Student: Our target is a bacterial CsbD-like domain-containing protein: MNKDIFQGKWKQLKGEIKQRWADLTDDDIMGIEGKSDKLAGILQEKYGYSREQAEEEVDQFLDLYADESKEKR

The starting binder is a nanobody: EVQVVESGGGLVQPGGSLRLSCAASGFSSSYRILAIAWYRQAPGNQHERVAIIFLRGLILYRDSVKGRFTISRDNAKNTGYLQMNSLKSEDTAVYYCATYLVPPRGPSSAQEYWGQGTQVTVSS

Folding the sequences together gives this model.
Amino acid sequence: MNKDIFQGKWKQLKGEIKQRWADLTDDDIMGIEGKSDKLAGILQEKYGYSREQAEEEVDQFLDLYADESKEKR
Amino acid sequence: EVQVVESGGGLVQPGGSLRLSCAASGFSSSYRILAIAWYRQAPGNQHERVAIIFLRGLILYRDSVKGRFTISRDNAKNTGYLQMNSLKSEDTAVYYCATYLVPPRGPSSAQEYWGQGTQVTVSS
């Protein structure tokens, strides 16, 4: 798990996370601390996702950002 | 029924300009369009993402189009735009709009909807 990539974009992602999951409070966002596994955990708690669903949704969300930052191989 | 419809394609000379539009409809006003993206595909190639604009206005471009293409969106109209300037023959492709819809609540997945594509041809 690459915590540095998620944490490296964390300031930018905070606002985008709130747009994707509007029911998260500012305290919820602070609790993520730039860690994708904590985002998945908060989504389980606040939105009722299963762990698997939460992880899939986080991955799908992050892939939207990663697609442009990665050159074609 | 969600519909995504592109328009604005056509034939243009090198150095010319085109403006593509992407209109999304057929969903409740409680849904949000998280992102609008433009992809393109030339014959024999895979789809490549050209630009994406997020709900808060974050924009990412493919390096080959930076400075020539500008993506924008009008959230009130659920419409995205791609202004293409300084067109080159390598920009010739079918351009597709993809929208990423987010339901208002509950543990549901974001939904990806694509248009049927609009042809852009850059030929001298």

How does it sit?

Tutor: Every structure and effect on binding here is computed rather than measured. Numbering runs sequentially along each chain, not by an antibody scheme.

In the binder's CDR1 loop, Arg32 and Leu34 meet target Gln19 and Arg20. In CDR2, Phe54, Leu58 and Leu60 gather around a hydrophobic helical patch at target Leu64 and Tyr65. CDR3 reaches target Arg20, Tyr49, Glu57 and Leu64, while framework Arg49 forms a salt bridge with target Glu68.

Student: What does R56S in CDR2 do?

Tutor: It is expected to help, and becomes the best design so far. Arginine lies against target Gly15, Glu16 and Gln19, whereas serine hydrogen-bonds to Glu16. A short polar side chain may fit this helix better.

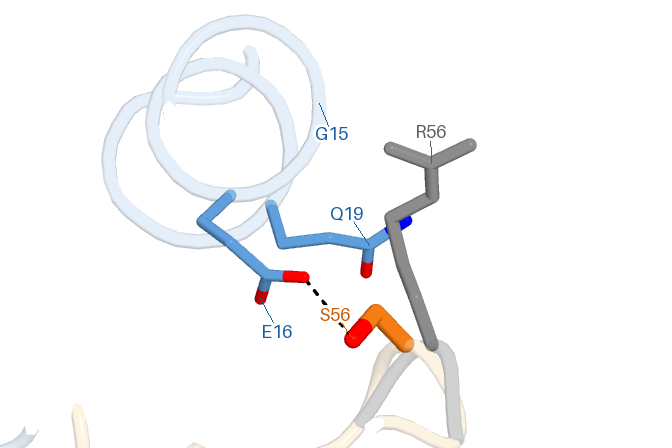
R56S beside target Gly15, Glu16 and Gln19, with the old side chain gray, the new one orange and target residues blue. Only one of the repeated predictions is pictured each time, with dashes for its possible hydrogen bonds; the text goes by what most predictions agree on, which may be fewer bonds.

Student: And adding Y61T with S109R?

Tutor: Little change is expected, so neither stays. Binder position 61, in CDR2, makes no lasting contact either way. In CDR3, Arg109 replaces a hydrogen bond to target Glu57 with salt bridges to Glu56 and Glu57, but binder Ser108 loses its backbone hydrogen bonds, perhaps cancelling the gain.

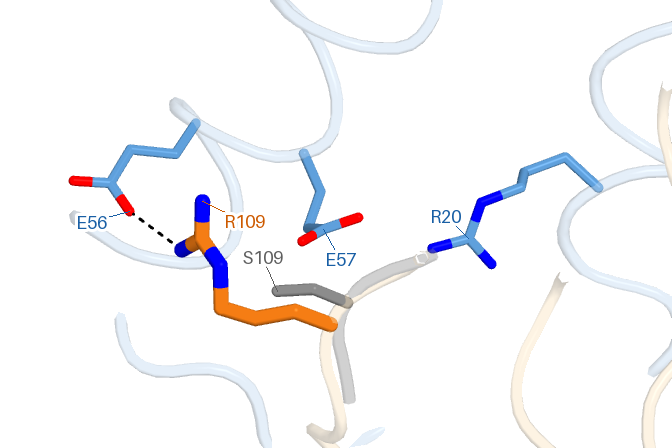
S109R with target Arg20, Glu56 and Glu57.

Student: What about G106A in CDR3?

Tutor: It is predicted to be neutral and is not kept. Alanine rests on target Tyr47, which glycine only grazes, but binder Pro107 loses contact with target Gly48.

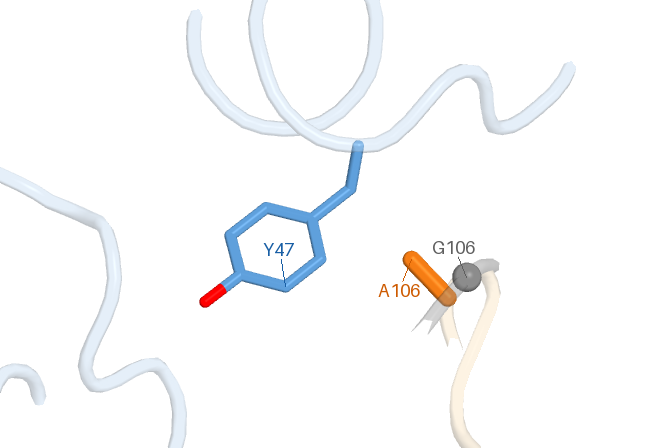
G106A beside target Tyr47.

Student: How do Y100V and A110M fare in that loop?

Tutor: Together they are expected to help, and both join R56S in the best design so far. Valine, like tyrosine, touches target Leu64. Where alanine hardly reaches the target, methionine lies against Arg20, Gln60, Phe61 and Leu64, and its backbone hydrogen-bonds to Glu57. Filling that space plausibly matters, though this variant cannot separate the mutations.

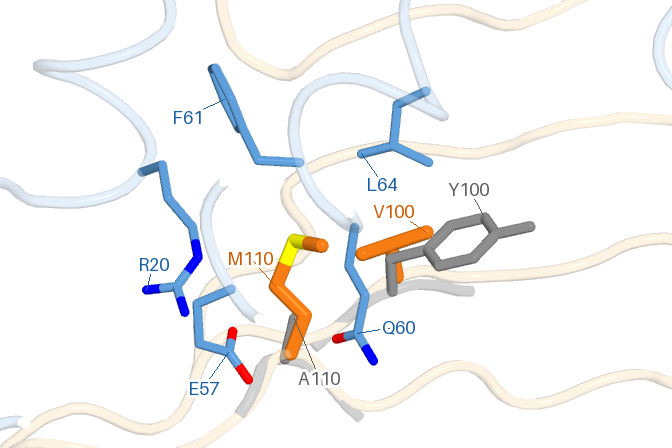
A110M and Y100V with target Arg20, Glu57, Gln60, Phe61 and Leu64.

Student: Suppose CDR2 gains a hydroxyl through F54Y?

Tutor: Predicted binding stays about level, so Phe54 remains. Either ring covers target Leu64 and Tyr65. Tyrosine gains a hydrogen bond to the Leu64 backbone as binder Arg49 loses its own, which may be an even trade.

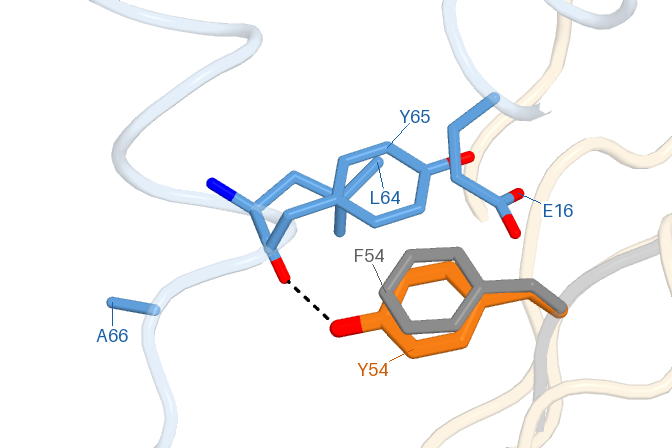
F54Y with target Glu16, Leu64, Tyr65 and Ala66.

Student: And S108D in CDR3?

Tutor: No real difference is expected, and serine stays. The backbone hydrogen bond to target Tyr49 survives, though the one to Arg20 goes. A backbone contact may depend little on the side chain.

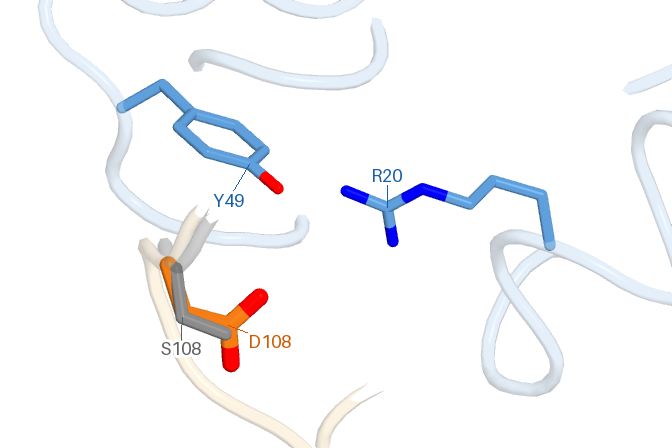
S108D near target Arg20 and Tyr49.

Student: What happens with M110S?

Tutor: This mutation is expected to hurt, so it is dropped. Serine only skims target Arg20, Glu57 and Gln60, giving up methionine's contacts with Phe61 and Leu64. That suggests the site needs nonpolar reach.

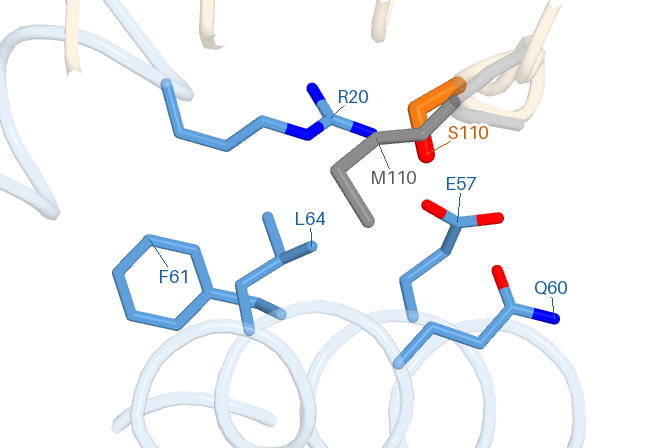
M110S with target Arg20, Glu57, Gln60, Phe61 and Leu64.

Student: How about Y61E with M110Y?

Tutor: The pair is expected to hurt and is set aside. Binder position 61 stays at the fringe. Tyr110 retains target Glu57, Gln60 and Leu64 but loses Arg20 and Phe61, and binder Ser109 loses its hydrogen bond. A rigid ring may fit less well than flexible methionine, though either mutation could be responsible.

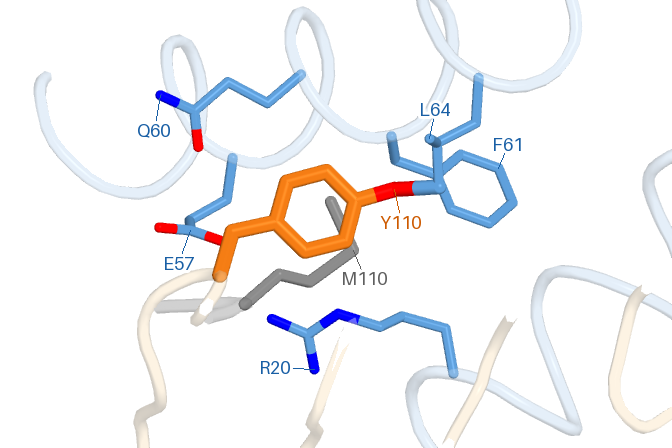
M110Y with target Arg20, Glu57, Gln60, Phe61 and Leu64.

Student: What if F54Y comes with S56G?

Tutor: That is expected to hurt greatly, so neither is kept. Tyr54 makes the same contacts as before, but glycine bonds to target Glu16 through its backbone. The binder shifts, bringing its Arg32 near the similarly positive target Arg20. Since F54Y alone is neutral, suspicion falls on glycine, perhaps through loop flexibility, or on the combination.

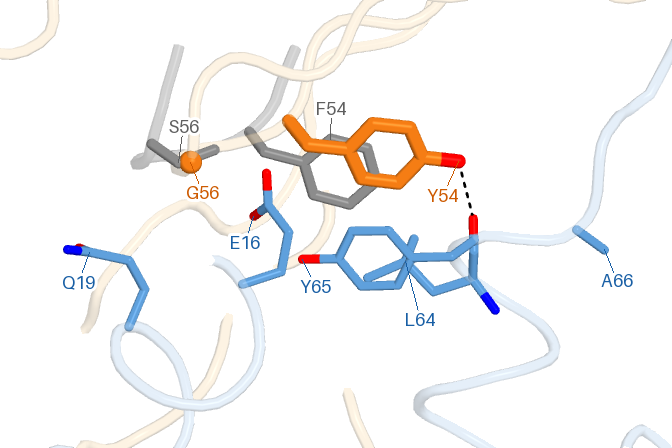
F54Y and S56G with target Glu16, Gln19, Leu64, Tyr65 and Ala66.

Student: And M110K?

Tutor: Lysine is expected to hurt, so methionine stays. It holds none of methionine's target contacts, and neighbouring binder Ser108 and Ser109 lose their hydrogen bonds. A new salt bridge from binder Arg105 to target Asp23 apparently does not compensate. Length alone seems insufficient: a positive charge probably suits neither the nonpolar surface nor nearby target Arg20.

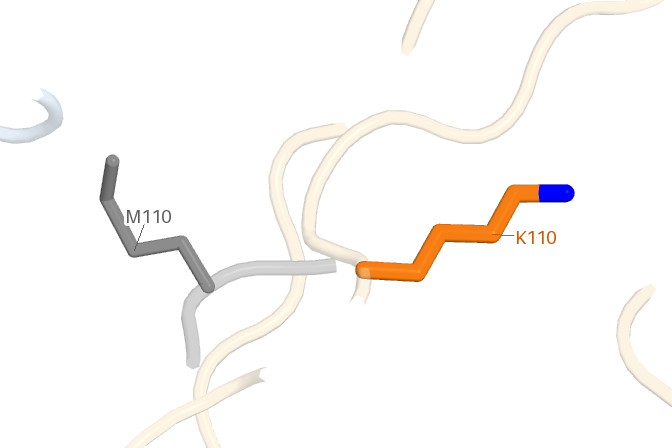
M110K with the old binder laid onto the new pose, and no target residue close enough to be drawn.

Student: What does R32Y do in CDR1?

Tutor: It is expected to neither help nor hurt, and arginine stays. Both residues hydrogen-bond to the backbone of target Gln19 and Arg20, so the positive charge seems dispensable.

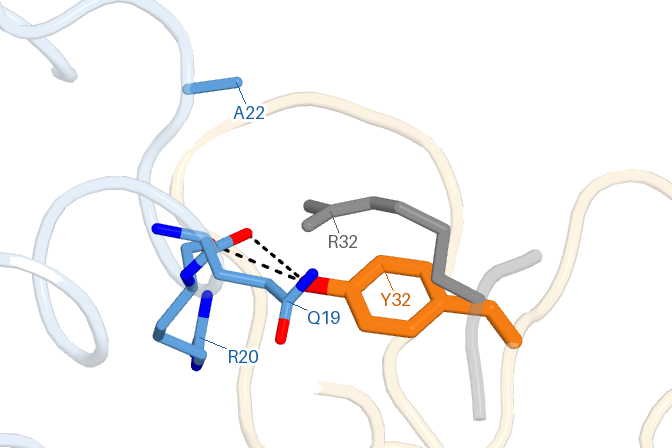
R32Y with target Gln19, Arg20 and Ala22.

Student: And P107I in CDR3?

Tutor: It is expected to hurt and is not carried forward. Proline nestles against target Gly48 and Tyr49, while isoleucine merely brushes Tyr47 and Tyr49. Backbone hydrogen bonds from binder Ser108 to target Tyr49 and from binder Met110 to target Glu57 also disappear. Proline's rigidity may hold the loop in shape, and salt bridges gained elsewhere do not seem to make up for it.

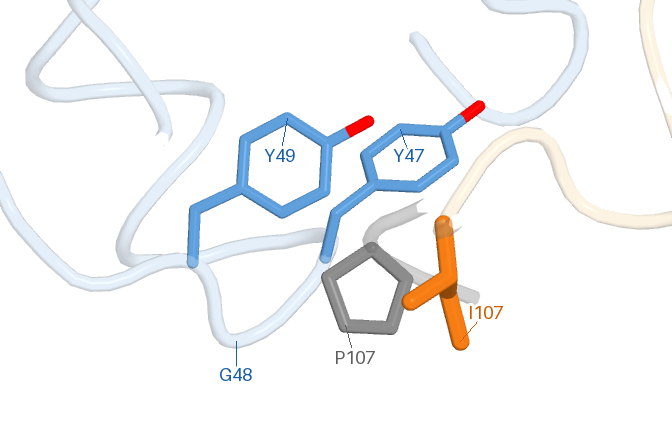
P107I with target Tyr47, Gly48 and Tyr49.

Student: How does V100Y with S109L fare?

Tutor: Predicted binding is much the same, so neither is adopted. Tyrosine touches target Leu64 as valine does. Leucine trades serine's hydrogen bond to target Glu57 for contact with Tyr49 and Glu57, while binder Met110 loses touch with target Arg20 and Phe61. The gains and losses may balance.

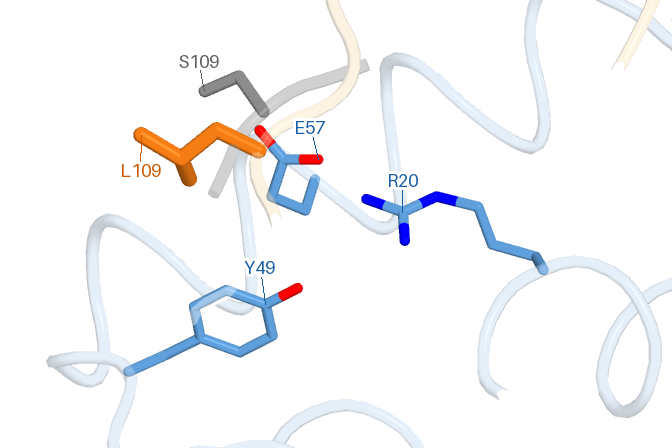
S109L with target Arg20, Tyr49 and Glu57.

Student: And F54Y with V100Y?

Tutor: This variant is expected to make little difference and is left aside. Binder Tyr54 again hydrogen-bonds to the target Leu64 backbone, and binder Met110 again loses target Arg20 and Phe61. Since F54Y alone is neutral too, position 100 seems to accept either residue, which points to methionine as the main source of the earlier paired gain.

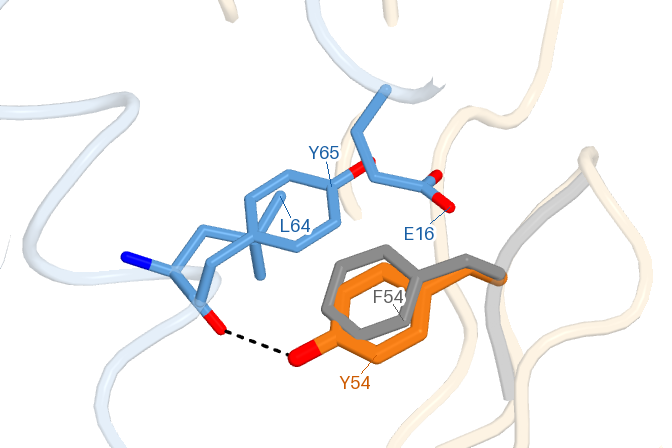
F54Y with target Glu16, Leu64 and Tyr65.

Student: What about L55D in CDR2 with M110G?

Tutor: They are expected to hurt severely, and both are dropped. Beforehand, binder Leu55 rests on target Gln19, and Met110 fills the space by target Phe61 and Leu64. The variant cannot be placed reliably on the target, so there are no new contacts to explain the result. Losing two nonpolar side chains is a plausible cause, but their shares are unknown.

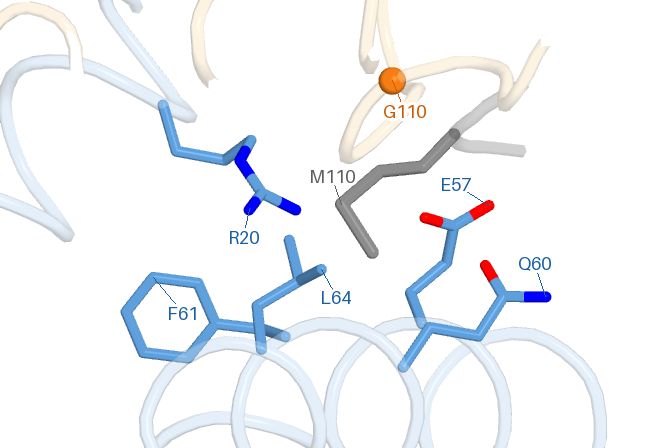
M110G with target Arg20, Glu57, Gln60, Phe61 and Leu64.

Student: And L55I with S56I?

Tutor: This pair is also expected to hurt greatly and is discarded. The old leucine touches target Gln19 and the serine hydrogen-bonds to Glu16, but the new arrangement is too uncertain to read. Isoleucine lacks serine's hydroxyl, and two adjacent branched side chains might crowd the loop, though that is conjecture.

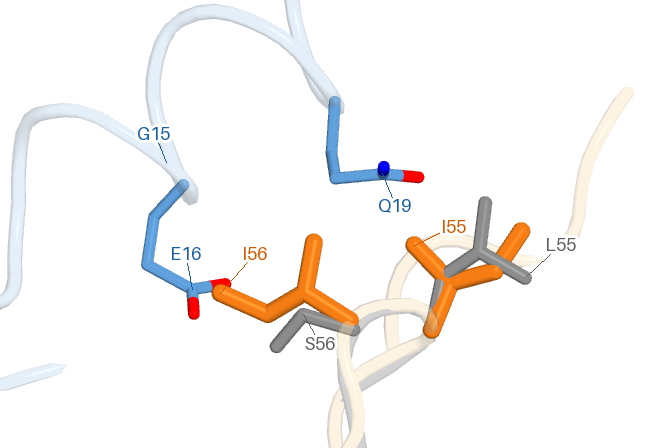
S56I and L55I laid onto the earlier design's pose, with target Gly15, Glu16 and Gln19.

Student: What does F54V do?

Tutor: It is expected to hurt, so phenylalanine stays. Valine still reaches target Tyr65 but no longer Leu64, and binder Val100 loses that contact too. Although binder Leu34 and Ile52 now touch Leu64, an aromatic ring seems to cover the patch better.

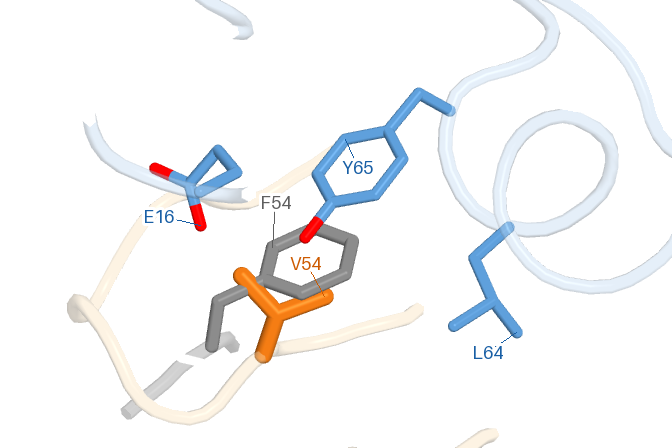
F54V with target Glu16, Leu64 and Tyr65.

Student: How about L34F in CDR1 with S109L?

Tutor: Together they are expected to help, and both are kept. Phenylalanine retains leucine's contacts with target Gln19 and Arg20 and extends to Phe61 and Leu64. Binder Leu109 again exchanges a hydrogen bond for contact with target Tyr49 and Glu57. The larger ring may fill more of the hydrophobic patch, but neither mutation appears alone, so the credit belongs to the pair.

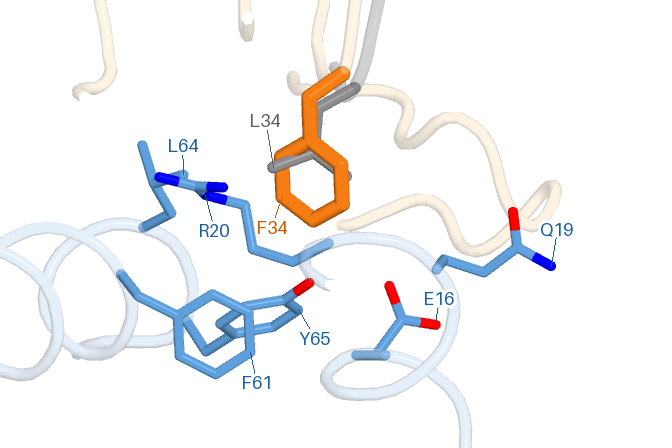
L34F with target Glu16, Gln19, Arg20, Phe61, Leu64 and Tyr65.

Student: Which design comes out best overall?

Tutor: That last variant, carrying L34F, R56S, Y100V, S109L and A110M: EVQVVESGGGLVQPGGSLRLSCAASGFSSSYRIFAIAWYRQAPGNQHERVAIIFLSGLILYRDSVKGRFTISRDNAKNTGYLQMNSLKSEDTAVYYCATVLVPPRGPSLMQEYWGQGTQVTVSS

It is predicted to bind far better than the starting design, with moderate confidence in the modelled interface.

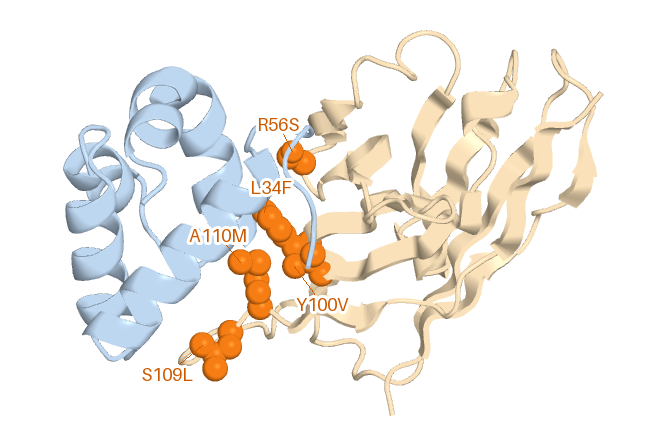
The whole final complex, target pale blue and binder pale orange, with side chains that differ from the start as orange spheres.

Student: So what does this target want from a binder?

Tutor: The predictions favor nonpolar cover over target Phe61, Leu64 and Tyr65: an aromatic ring at binder position 54, methionine at 110, and phenylalanine at 34, paired with leucine at 109 beside target Tyr49. Around that core, they favor a small hydrogen-bonding serine at binder position 56, facing target Glu16, and proline at 107, which may support CDR3's backbone hydrogen bonds. Binder positions 32, 100, 106 and 108 appear to tolerate the alternatives tried.

They argue against serine or lysine at 110, valine at 54 and isoleucine at 107. Changes to binder Leu55 or Ser56 call for caution, since all the largest predicted losses involve them, though always within paired mutations. Extra salt bridges bring no expected gain in these variants when CDR3's backbone hydrogen bonds are lost in exchange.